# Fitting a helical minibinder to a DUF4168 protein

A valine stands out on one helix of the target, a hydrophobic side chain in a site rich in serine, asparagine, glutamate and lysine. The target is a DUF4168 domain-containing protein from Flavobacteriales, and the binder is a 72-residue helical miniprotein. All structures and effects on binding here are a prediction model's presumably reasonable guesses, not measurements.

Target sequence: MKNILFLLFLTLPLFAFTQNATKWQQKNSDKISNYVINKMNLNKKDAAFFSKVQLAQIVENANNIKESGASSAEEKKAIYSVGYSNIKAKLNKRFGNKLAQEILKVANEARKQ

Starting binder: SEENKKLVKEIKALAKKIEKLVEGKPRSQRLAKTIIRALMNVLEESGLDDEEAGADIFSLLEKLYAKAKASQ

Here is the predicted structure of the unmutated complex.
Amino acid sequence: MKNILFLLFLTLPLFAFTQNATKWQQKNSDKISNYVINKMNLNKKDAAFFSKVQLAQIVENANNIKESGASSAEEKKAIYSVGYSNIKAKLNKRFGNKLAQEILKVANEARKQ
Amino acid sequence: SEENKKLVKEIKALAKKIEKLVEGKPRSQRLAKTIIRALMNVLEESGLDDEEAGADIFSLLEKLYAKAKASQ
Repeated sequence: MKNILFLLFLTLPLFAFTQNATKWQQKNSDKISNYVINKMNLNKKDAAFFSKVQLAQIVENANNIKESGASSAEEKKAIYSVGYSNIKAKLNKRFGNKLAQEILKVANEARKQ
Repeated sequence: SEENKKLVKEIKALAKKIEKLVEGKPRSQRLAKTIIRALMNVLEESGLDDEEAGADIFSLLEKLYAKAKASQ
């Protein structure tokens, strides 16, 4: 009981790092997700999974840039590169490597629209 | 698998760059900590943190994180 309260106190800073998406992040994520869902004809469950992990990754990248103090293009690129590896790992686990790679390719196309 | 070997190779290359950041200024050390934490998460998400292919690089990242921690 007493140690549980101590553990909860230790985890509060970690919980604060998982912040909600801004309206702008949500709108940007929706643009990408809708493009991917429509082009690849993703079903409801797959679309929900992709939308959730993509939004979470957009928020995480922004938080990592803010917390690290990254300011140069090269520093931000390093954070984005690791973020790409993270979402790729999650998509590989859910969809298998081939479909995950296609989803990521189409998502990249969406960013250029 | 080939994909996992490629991922481990990419992480090892980035870890060499991170070593210099860990020895640098406090701002560089903060950047290093952020990247190290994210890379360890990638290895854990991929299931590579306790596999032979990734265990060595996971252990190296833990050591680098601890070294950079003193600069908070």

The binder's second helix supplies most of the starting interface, setting Ala38 and Leu39 against that valine, target Val82. Each candidate is made from, and compared with, the best design so far, called the parent sequence.

## Candidate 1

Arginine 30 to asparagine, asparagine 41 to valine and glutamate 45 to tyrosine: a probable impairment of binding. In the parent's second helix, Arg30 grazes target Glu67 and Ser68, Asn41 grazes target Asn86, and Glu45 rests against target Lys90. The variant cannot be placed reliably, so neither a particular change nor a new contact can be blamed.

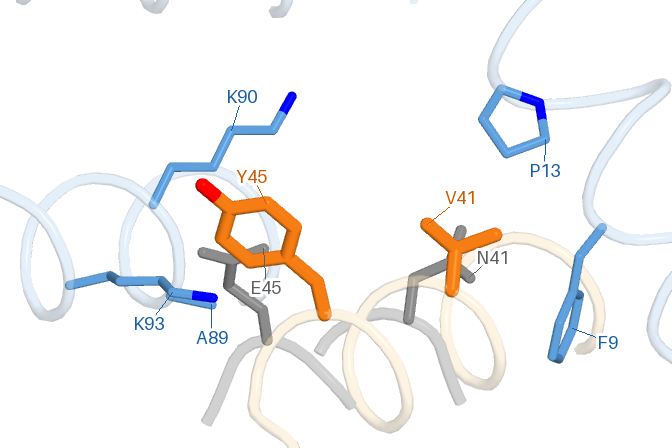
Glutamate 45 to tyrosine and asparagine 41 to valine, with old side chains gray, new ones orange, and target residues including Ala89, Lys90 and Lys93 blue. Only one of the repeated predictions is pictured each time, with dashes for its possible hydrogen bonds; only those that persist from model to model count as bonds in the text.

## Candidate 2

When you change leucine 14 to glycine, arginine 30 to leucine and leucine 39 to isoleucine, predicted affinity holds. Position 14, in the first helix, loses a faint contact with target Val82, while Ile39 stays against that valine and Leu30 settles onto target Glu67 and Ser68. The binder shifts: its Asp56 pairs with target Lys88 and its Leu60 reaches Val82, but its Leu31 leaves target Ile79. Gains and losses may cancel, and the parent sequence stays.

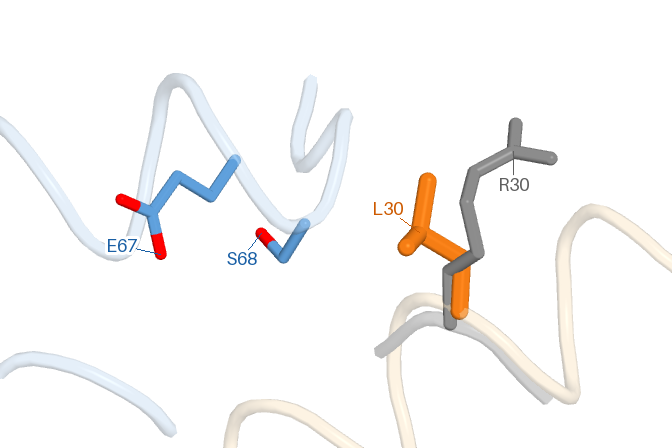
Arginine 30 to leucine, with target Glu67 and Ser68.

## Candidate 3

Together, glutamate 3 to aspartate, arginine 27 to asparagine and arginine 37 to lysine hurt modelled binding. The parent has salt bridges from Glu3 to target Lys88 and from Arg27 to target Glu75, while Arg37 has no regular partner. Shortening the acid and removing the charge at 27 could weaken those pairings, but no dependable complex emerges to confirm this.

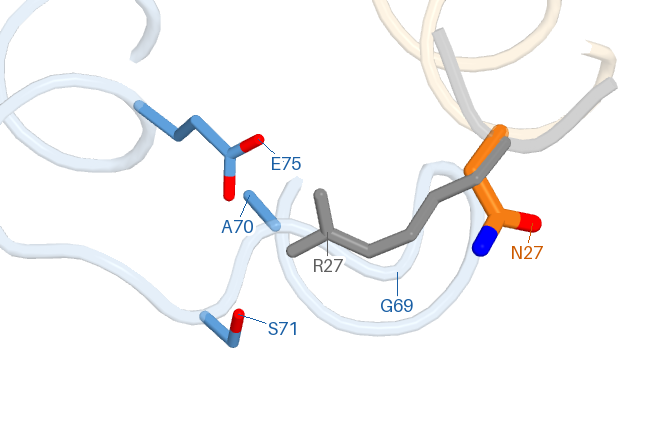
Arginine 27 to asparagine, with target Gly69, Ser71 and Glu75.

## Candidate 4

Given valine 42 to glutamine, the variant is expected to bind less well than the parent sequence. Binder Val42 nestles against target Ser85 and Asn86. Glutamine is longer and polar, and may fit poorly as this parent sits on the target, though the variant's own placement is uncertain.

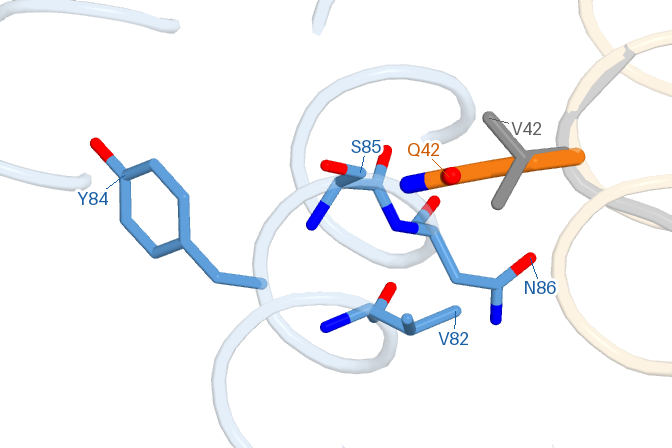
Valine 42 to glutamine, laid onto the parent's pose, with target Val82, Ser85 and Asn86.

## Candidate 5

From what the model says, glutamate 45 to lysine likely diminishes binding. Binder Glu45 lies against target Lys90, with Lys93 a helical turn away. The variant finds no convincing position, and repulsion between its new positive charge and those lysines is a plausible reason.

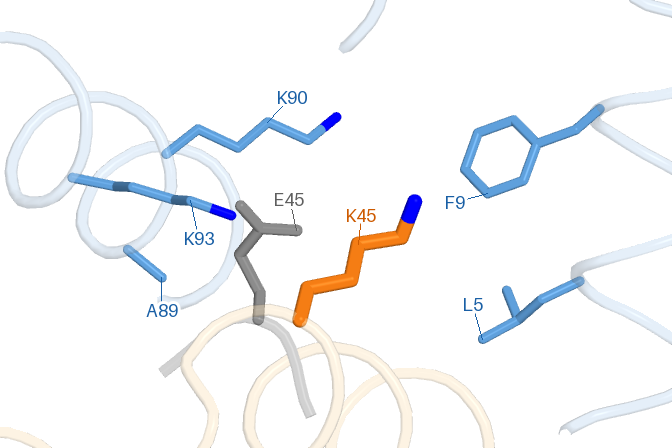
Glutamate 45 to lysine, with target Ala89, Lys90 and Lys93.

## Candidate 6

Changing leucine 7 to tyrosine, arginine 27 to histidine and arginine 30 to lysine seems to do nothing to predicted binding. Where binder Leu7 only brushes target Ser85, Tyr7 hydrogen-bonds to the backbone of Ser85 and Ala89 and leans on Lys88 and Ala89. Binder Lys30 meets target Ser68. His27 touches target Gly69 and hydrogen-bonds to Glu75, but gives up arginine's salt bridge and its bonds to the target loop. The exchange brings no net gain and is not kept.

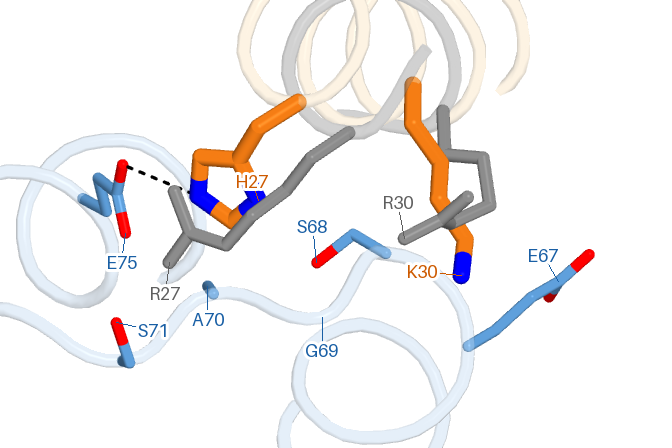
Arginine 27 to histidine and arginine 30 to lysine, with target Ser68, Gly69, Ser71 and Glu75.

## Candidate 7

Glutamate 45 to arginine: a probable impairment of computed binding. The binder again offers a positive charge where its glutamate meets target Lys90, and again its placement becomes unreliable. That lysine and arginine agree strengthens the inference that charge is the problem.

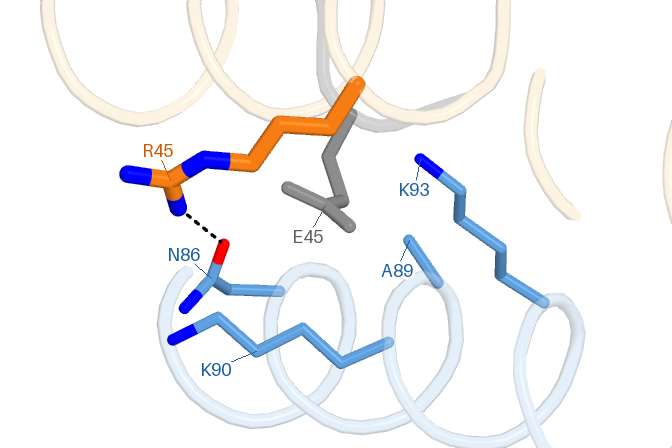
Glutamate 45 to arginine, with target Asn86, Lys90 and Lys93.

## Candidate 8

When you change glutamate 3 to glutamine, modelled affinity stays level. This first-helix residue loses its salt bridge to target Lys88 and rests against target Asn97, while binder Arg30 closes onto target Ser68. The bridge appears replaceable, but the change is not carried forward.

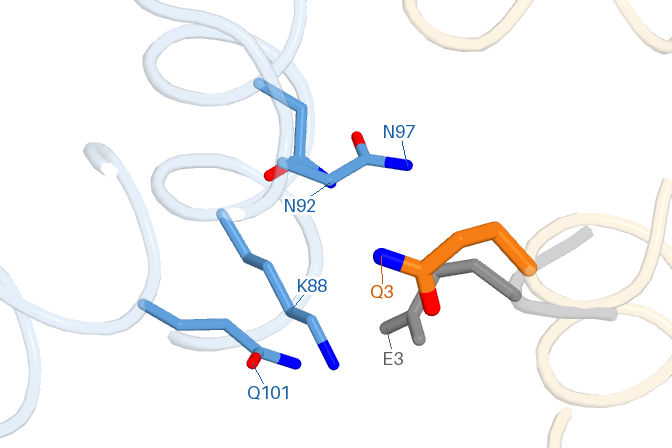
Glutamate 3 to glutamine, with target Lys88, Asn92 and Asn97.

## Candidate 9

Glutamate 3 to aspartate, arginine 27 to glycine and leucine 39 to lysine are evaluated together, and they hurt predicted binding. There is no trustworthy complex to inspect. Glycine removes the binder side chain that reaches target Glu75 and may loosen the helix, while Lys39 would bring a charge to hydrophobic target Val82. Either could matter, as could the shorter acid at position 3.

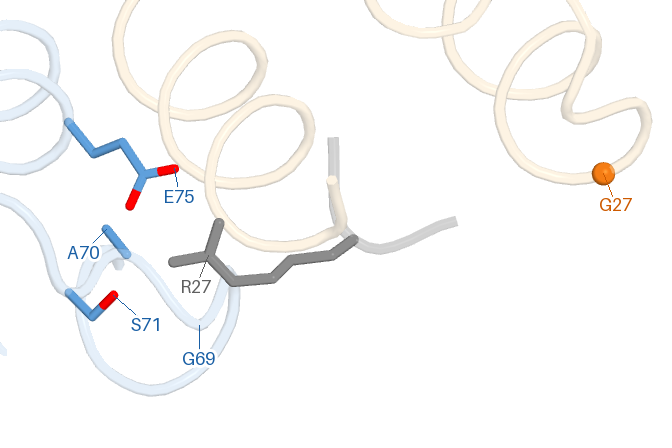
Arginine 27 to glycine, laid onto the parent's pose, with target Gly69, Ser71 and Glu75.

## Candidate 10

Given valine 42 to alanine, binding is expected to fall short of the parent sequence. Alanine favors helices, but it lacks the branches that valine presses against target Ser85 and Asn86. Losing that packing may be why the binder no longer docks in a well-defined way.

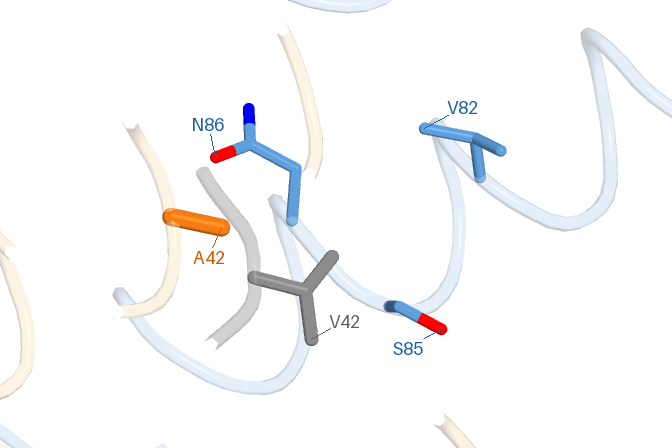
Valine 42 to alanine, with target Val82, Ser85 and Asn86.

## Candidate 11

According to the model, valine 42 to methionine likely weakens binding. Methionine offers target Ser85 and Asn86 a longer, flexible hydrophobic chain, yet no reliable arrangement results. With smaller, larger and polar replacements all faring worse, this parent seems to prefer valine's compact shape.

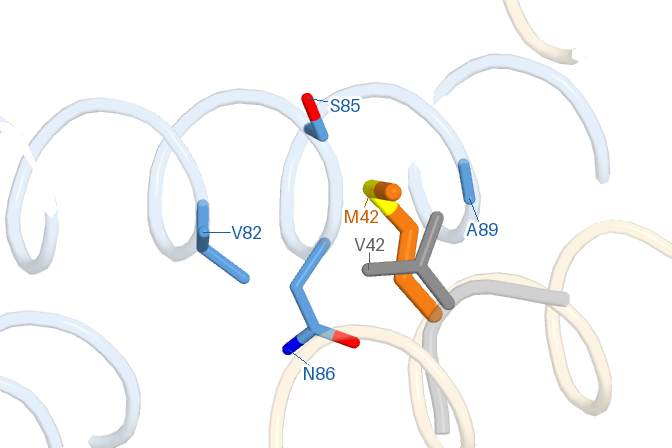
Valine 42 to methionine, laid onto the parent's pose, with target Ser85, Asn86 and Ala89.

## Candidate 12

Changing arginine 30 to leucine, arginine 37 to leucine and leucine 39 to arginine seems to hurt computed binding. The new contacts cannot be read with confidence. Leu30 is tolerated in candidate 2, whereas Arg39 repeats candidate 9's charge facing target Val82. That makes position 39 a suspect, although neither candidate isolates it.

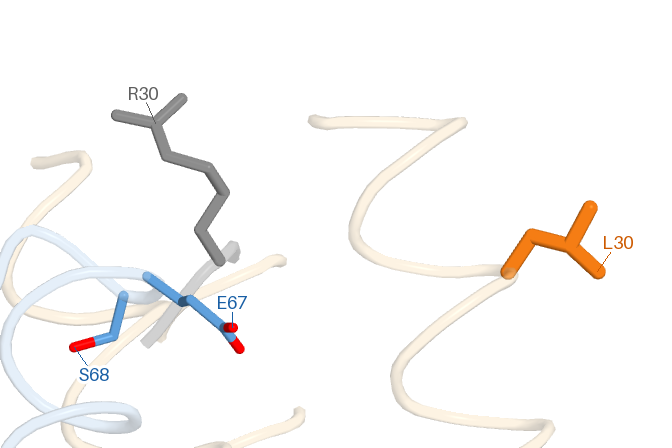
Arginine 30 to leucine, laid onto the parent's pose, with target Glu67 and Ser68.

## Candidate 13

Threonine 34 to valine: a probable improvement in predicted binding, and a large one. In the second helix, Thr34 sits against target Asn64 and Ser68; Val34 keeps both and adds Glu67. Elsewhere, binder Lys33 forms a salt bridge with Glu67, Arg30 meets Ser68, and Glu3 hydrogen-bonds to target Asn97.

Valine has nearly threonine's shape, with a methyl in place of the hydroxyl. It may therefore fill the same space without the cost of burying a poorly paired polar group. This variant becomes the parent sequence.

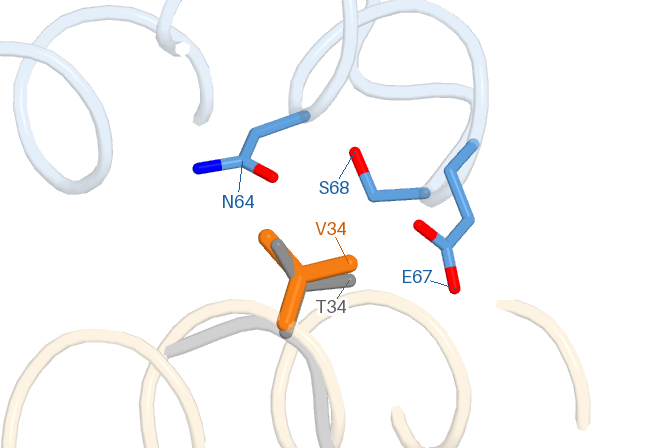
Threonine 34 to valine, with target Asn64, Glu67 and Ser68.

## Candidate 14

When you change arginine 27 to serine, predicted affinity holds. Binder Arg27 hydrogen-bonds to target Ser71 and the Gly69 backbone and pairs with Glu75, whereas serine merely skims target Ser68. Such polar bonds may contribute little because water competes for the same partners. The parent sequence keeps its arginine.

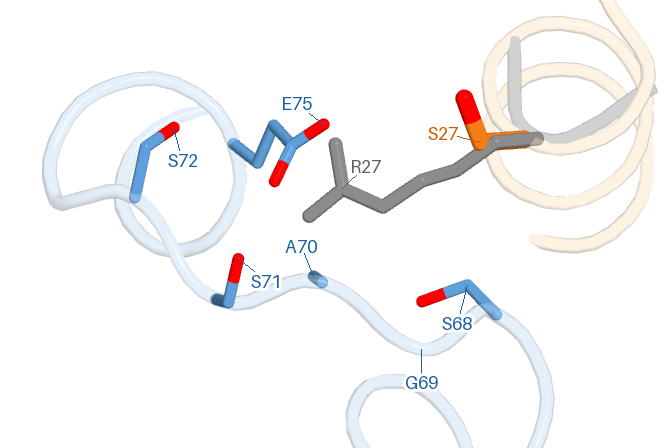
Arginine 27 to serine, with target Ser68, Gly69, Ser71 and Glu75.

## Candidate 15

Evaluated together, leucine 31 to isoleucine, alanine 38 to serine and valine 42 to glutamine help modelled binding. Ile31 stays against target Ser68 and Glu75 and trades Ile79 for Ala70. Position 38 turns from packing against target Val82 to hydrogen bonding with target Glu60 and Asn64. Gln42 bonds to the backbone of Val82 and lies against target Asn86. Among other adjustments, binder Glu10 gains a salt bridge to target Lys88, while Lys33 loses its bridge to target Glu67.

Gln42 alone is unfavorable in candidate 4, so its fit seems to depend on its neighbors, perhaps Val34 or Ser38. All three changes enter the parent sequence, with the credit undivided.

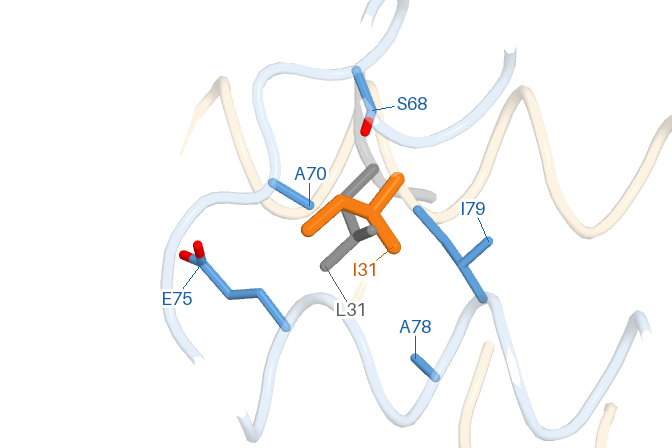
Leucine 31 to isoleucine, with target Ser68, Ala70, Glu75 and Ile79.

## Candidate 16

Given leucine 48 to proline, the variant is expected to surpass the parent sequence in binding. Neither residue at this binder loop position makes lasting contact with the target, but the binder shifts. Its third-helix Glu52 takes over from Glu10 in pairing with target Lys88, and Gln42 adds a bond to the backbone of target Asn86. Binder Leu7 and Arg27 stop packing against target Ala89 and Gly69, respectively. Proline restricts the backbone and may help by orienting the flanking helices. The change is kept.

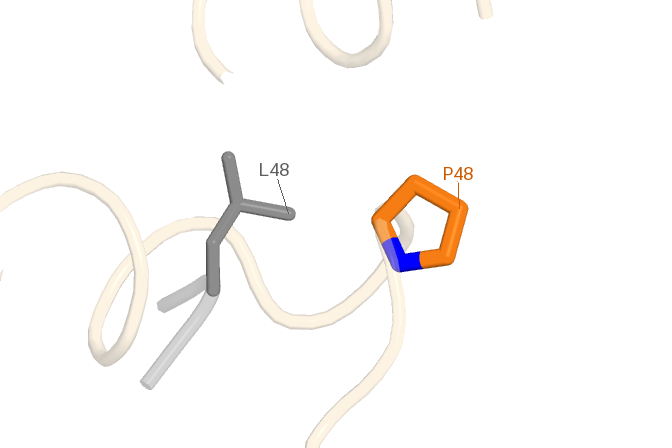
Leucine 48 to proline, with the old binder laid onto the new pose and no target residue near enough to draw.

## Candidate 17

From what the model says, glutamate 45 to tyrosine likely has no effect on binding. Binder Glu45 now only grazes target Asn86, Lys90 and Lys93. Tyrosine lies against both lysines and adds a backbone hydrogen bond with Lys93. Packing grows around binder positions 31, 34 and 35, but Gln42 loses its bond to target Val82 and Glu52 its packing against target Lys88. These effects may offset one another, and the change is set aside.

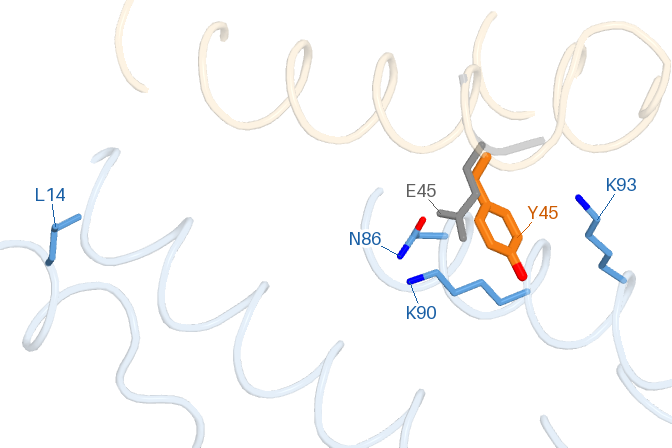
Glutamate 45 to tyrosine, with target Asn86, Lys90 and Lys93.

## Candidate 18

The lysine 20 to methionine change seems to leave predicted binding as it is. Neither side chain at this first-helix position engages the target consistently, which may explain the indifference. Binder Glu52 loses its packing against target Lys88 at no evident cost, and the parent sequence stands.

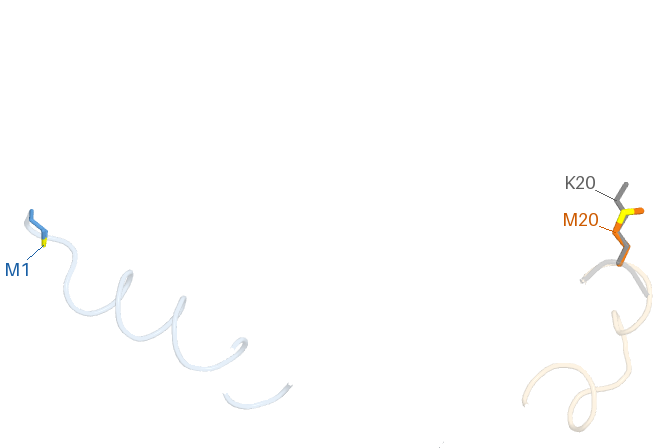
Lysine 20 to methionine, with target Met1.

## What the target wants from a binder

The best design is candidate 16, which carries Ile31, Val34, Ser38, Gln42 and Pro48. It is predicted to bind far better than the starting binder, with a confidently modelled interface.

Final binder: SEENKKLVKEIKALAKKIEKLVEGKPRSQRIAKVIIRSLMNQLEESGPDDEEAGADIFSLLEKLYAKAKASQ

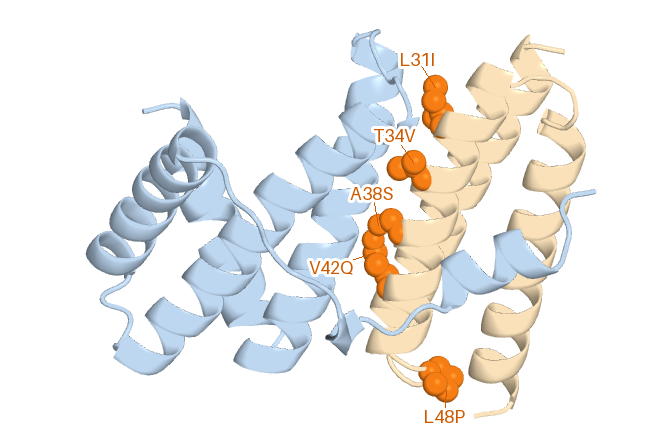
The final complex, with the target pale blue, the binder pale orange and side chains that differ from the start as orange spheres.

The predictions favor a nonpolar strip along the binder's second helix. Valine at 34, against target Asn64, Glu67 and Ser68, gives the clearest single gain. Binder Ile31 rests on target Ser68 and Glu75, while Ile35, Leu39 and third-helix Leu60 cover target Val82.

Position 42 depends on context. Valine is preferred in the starting binder, but alongside Ile31, Val34 and Ser38, glutamine can hydrogen-bond to the target backbone. Proline at loop position 48 is favored without any steady contact of its own.

Complementary charges surround this core: binder Arg27, Arg37 and Lys67 meet target Glu75, Glu67 and Glu74, respectively, and binder Glu52 and Asp56 meet target Lys88. Not every bridge is essential, as replacing Arg27 with serine suggests. The predictions argue against a positive charge at 45, near target Lys90, and more tentatively against one at 39, facing target Val82.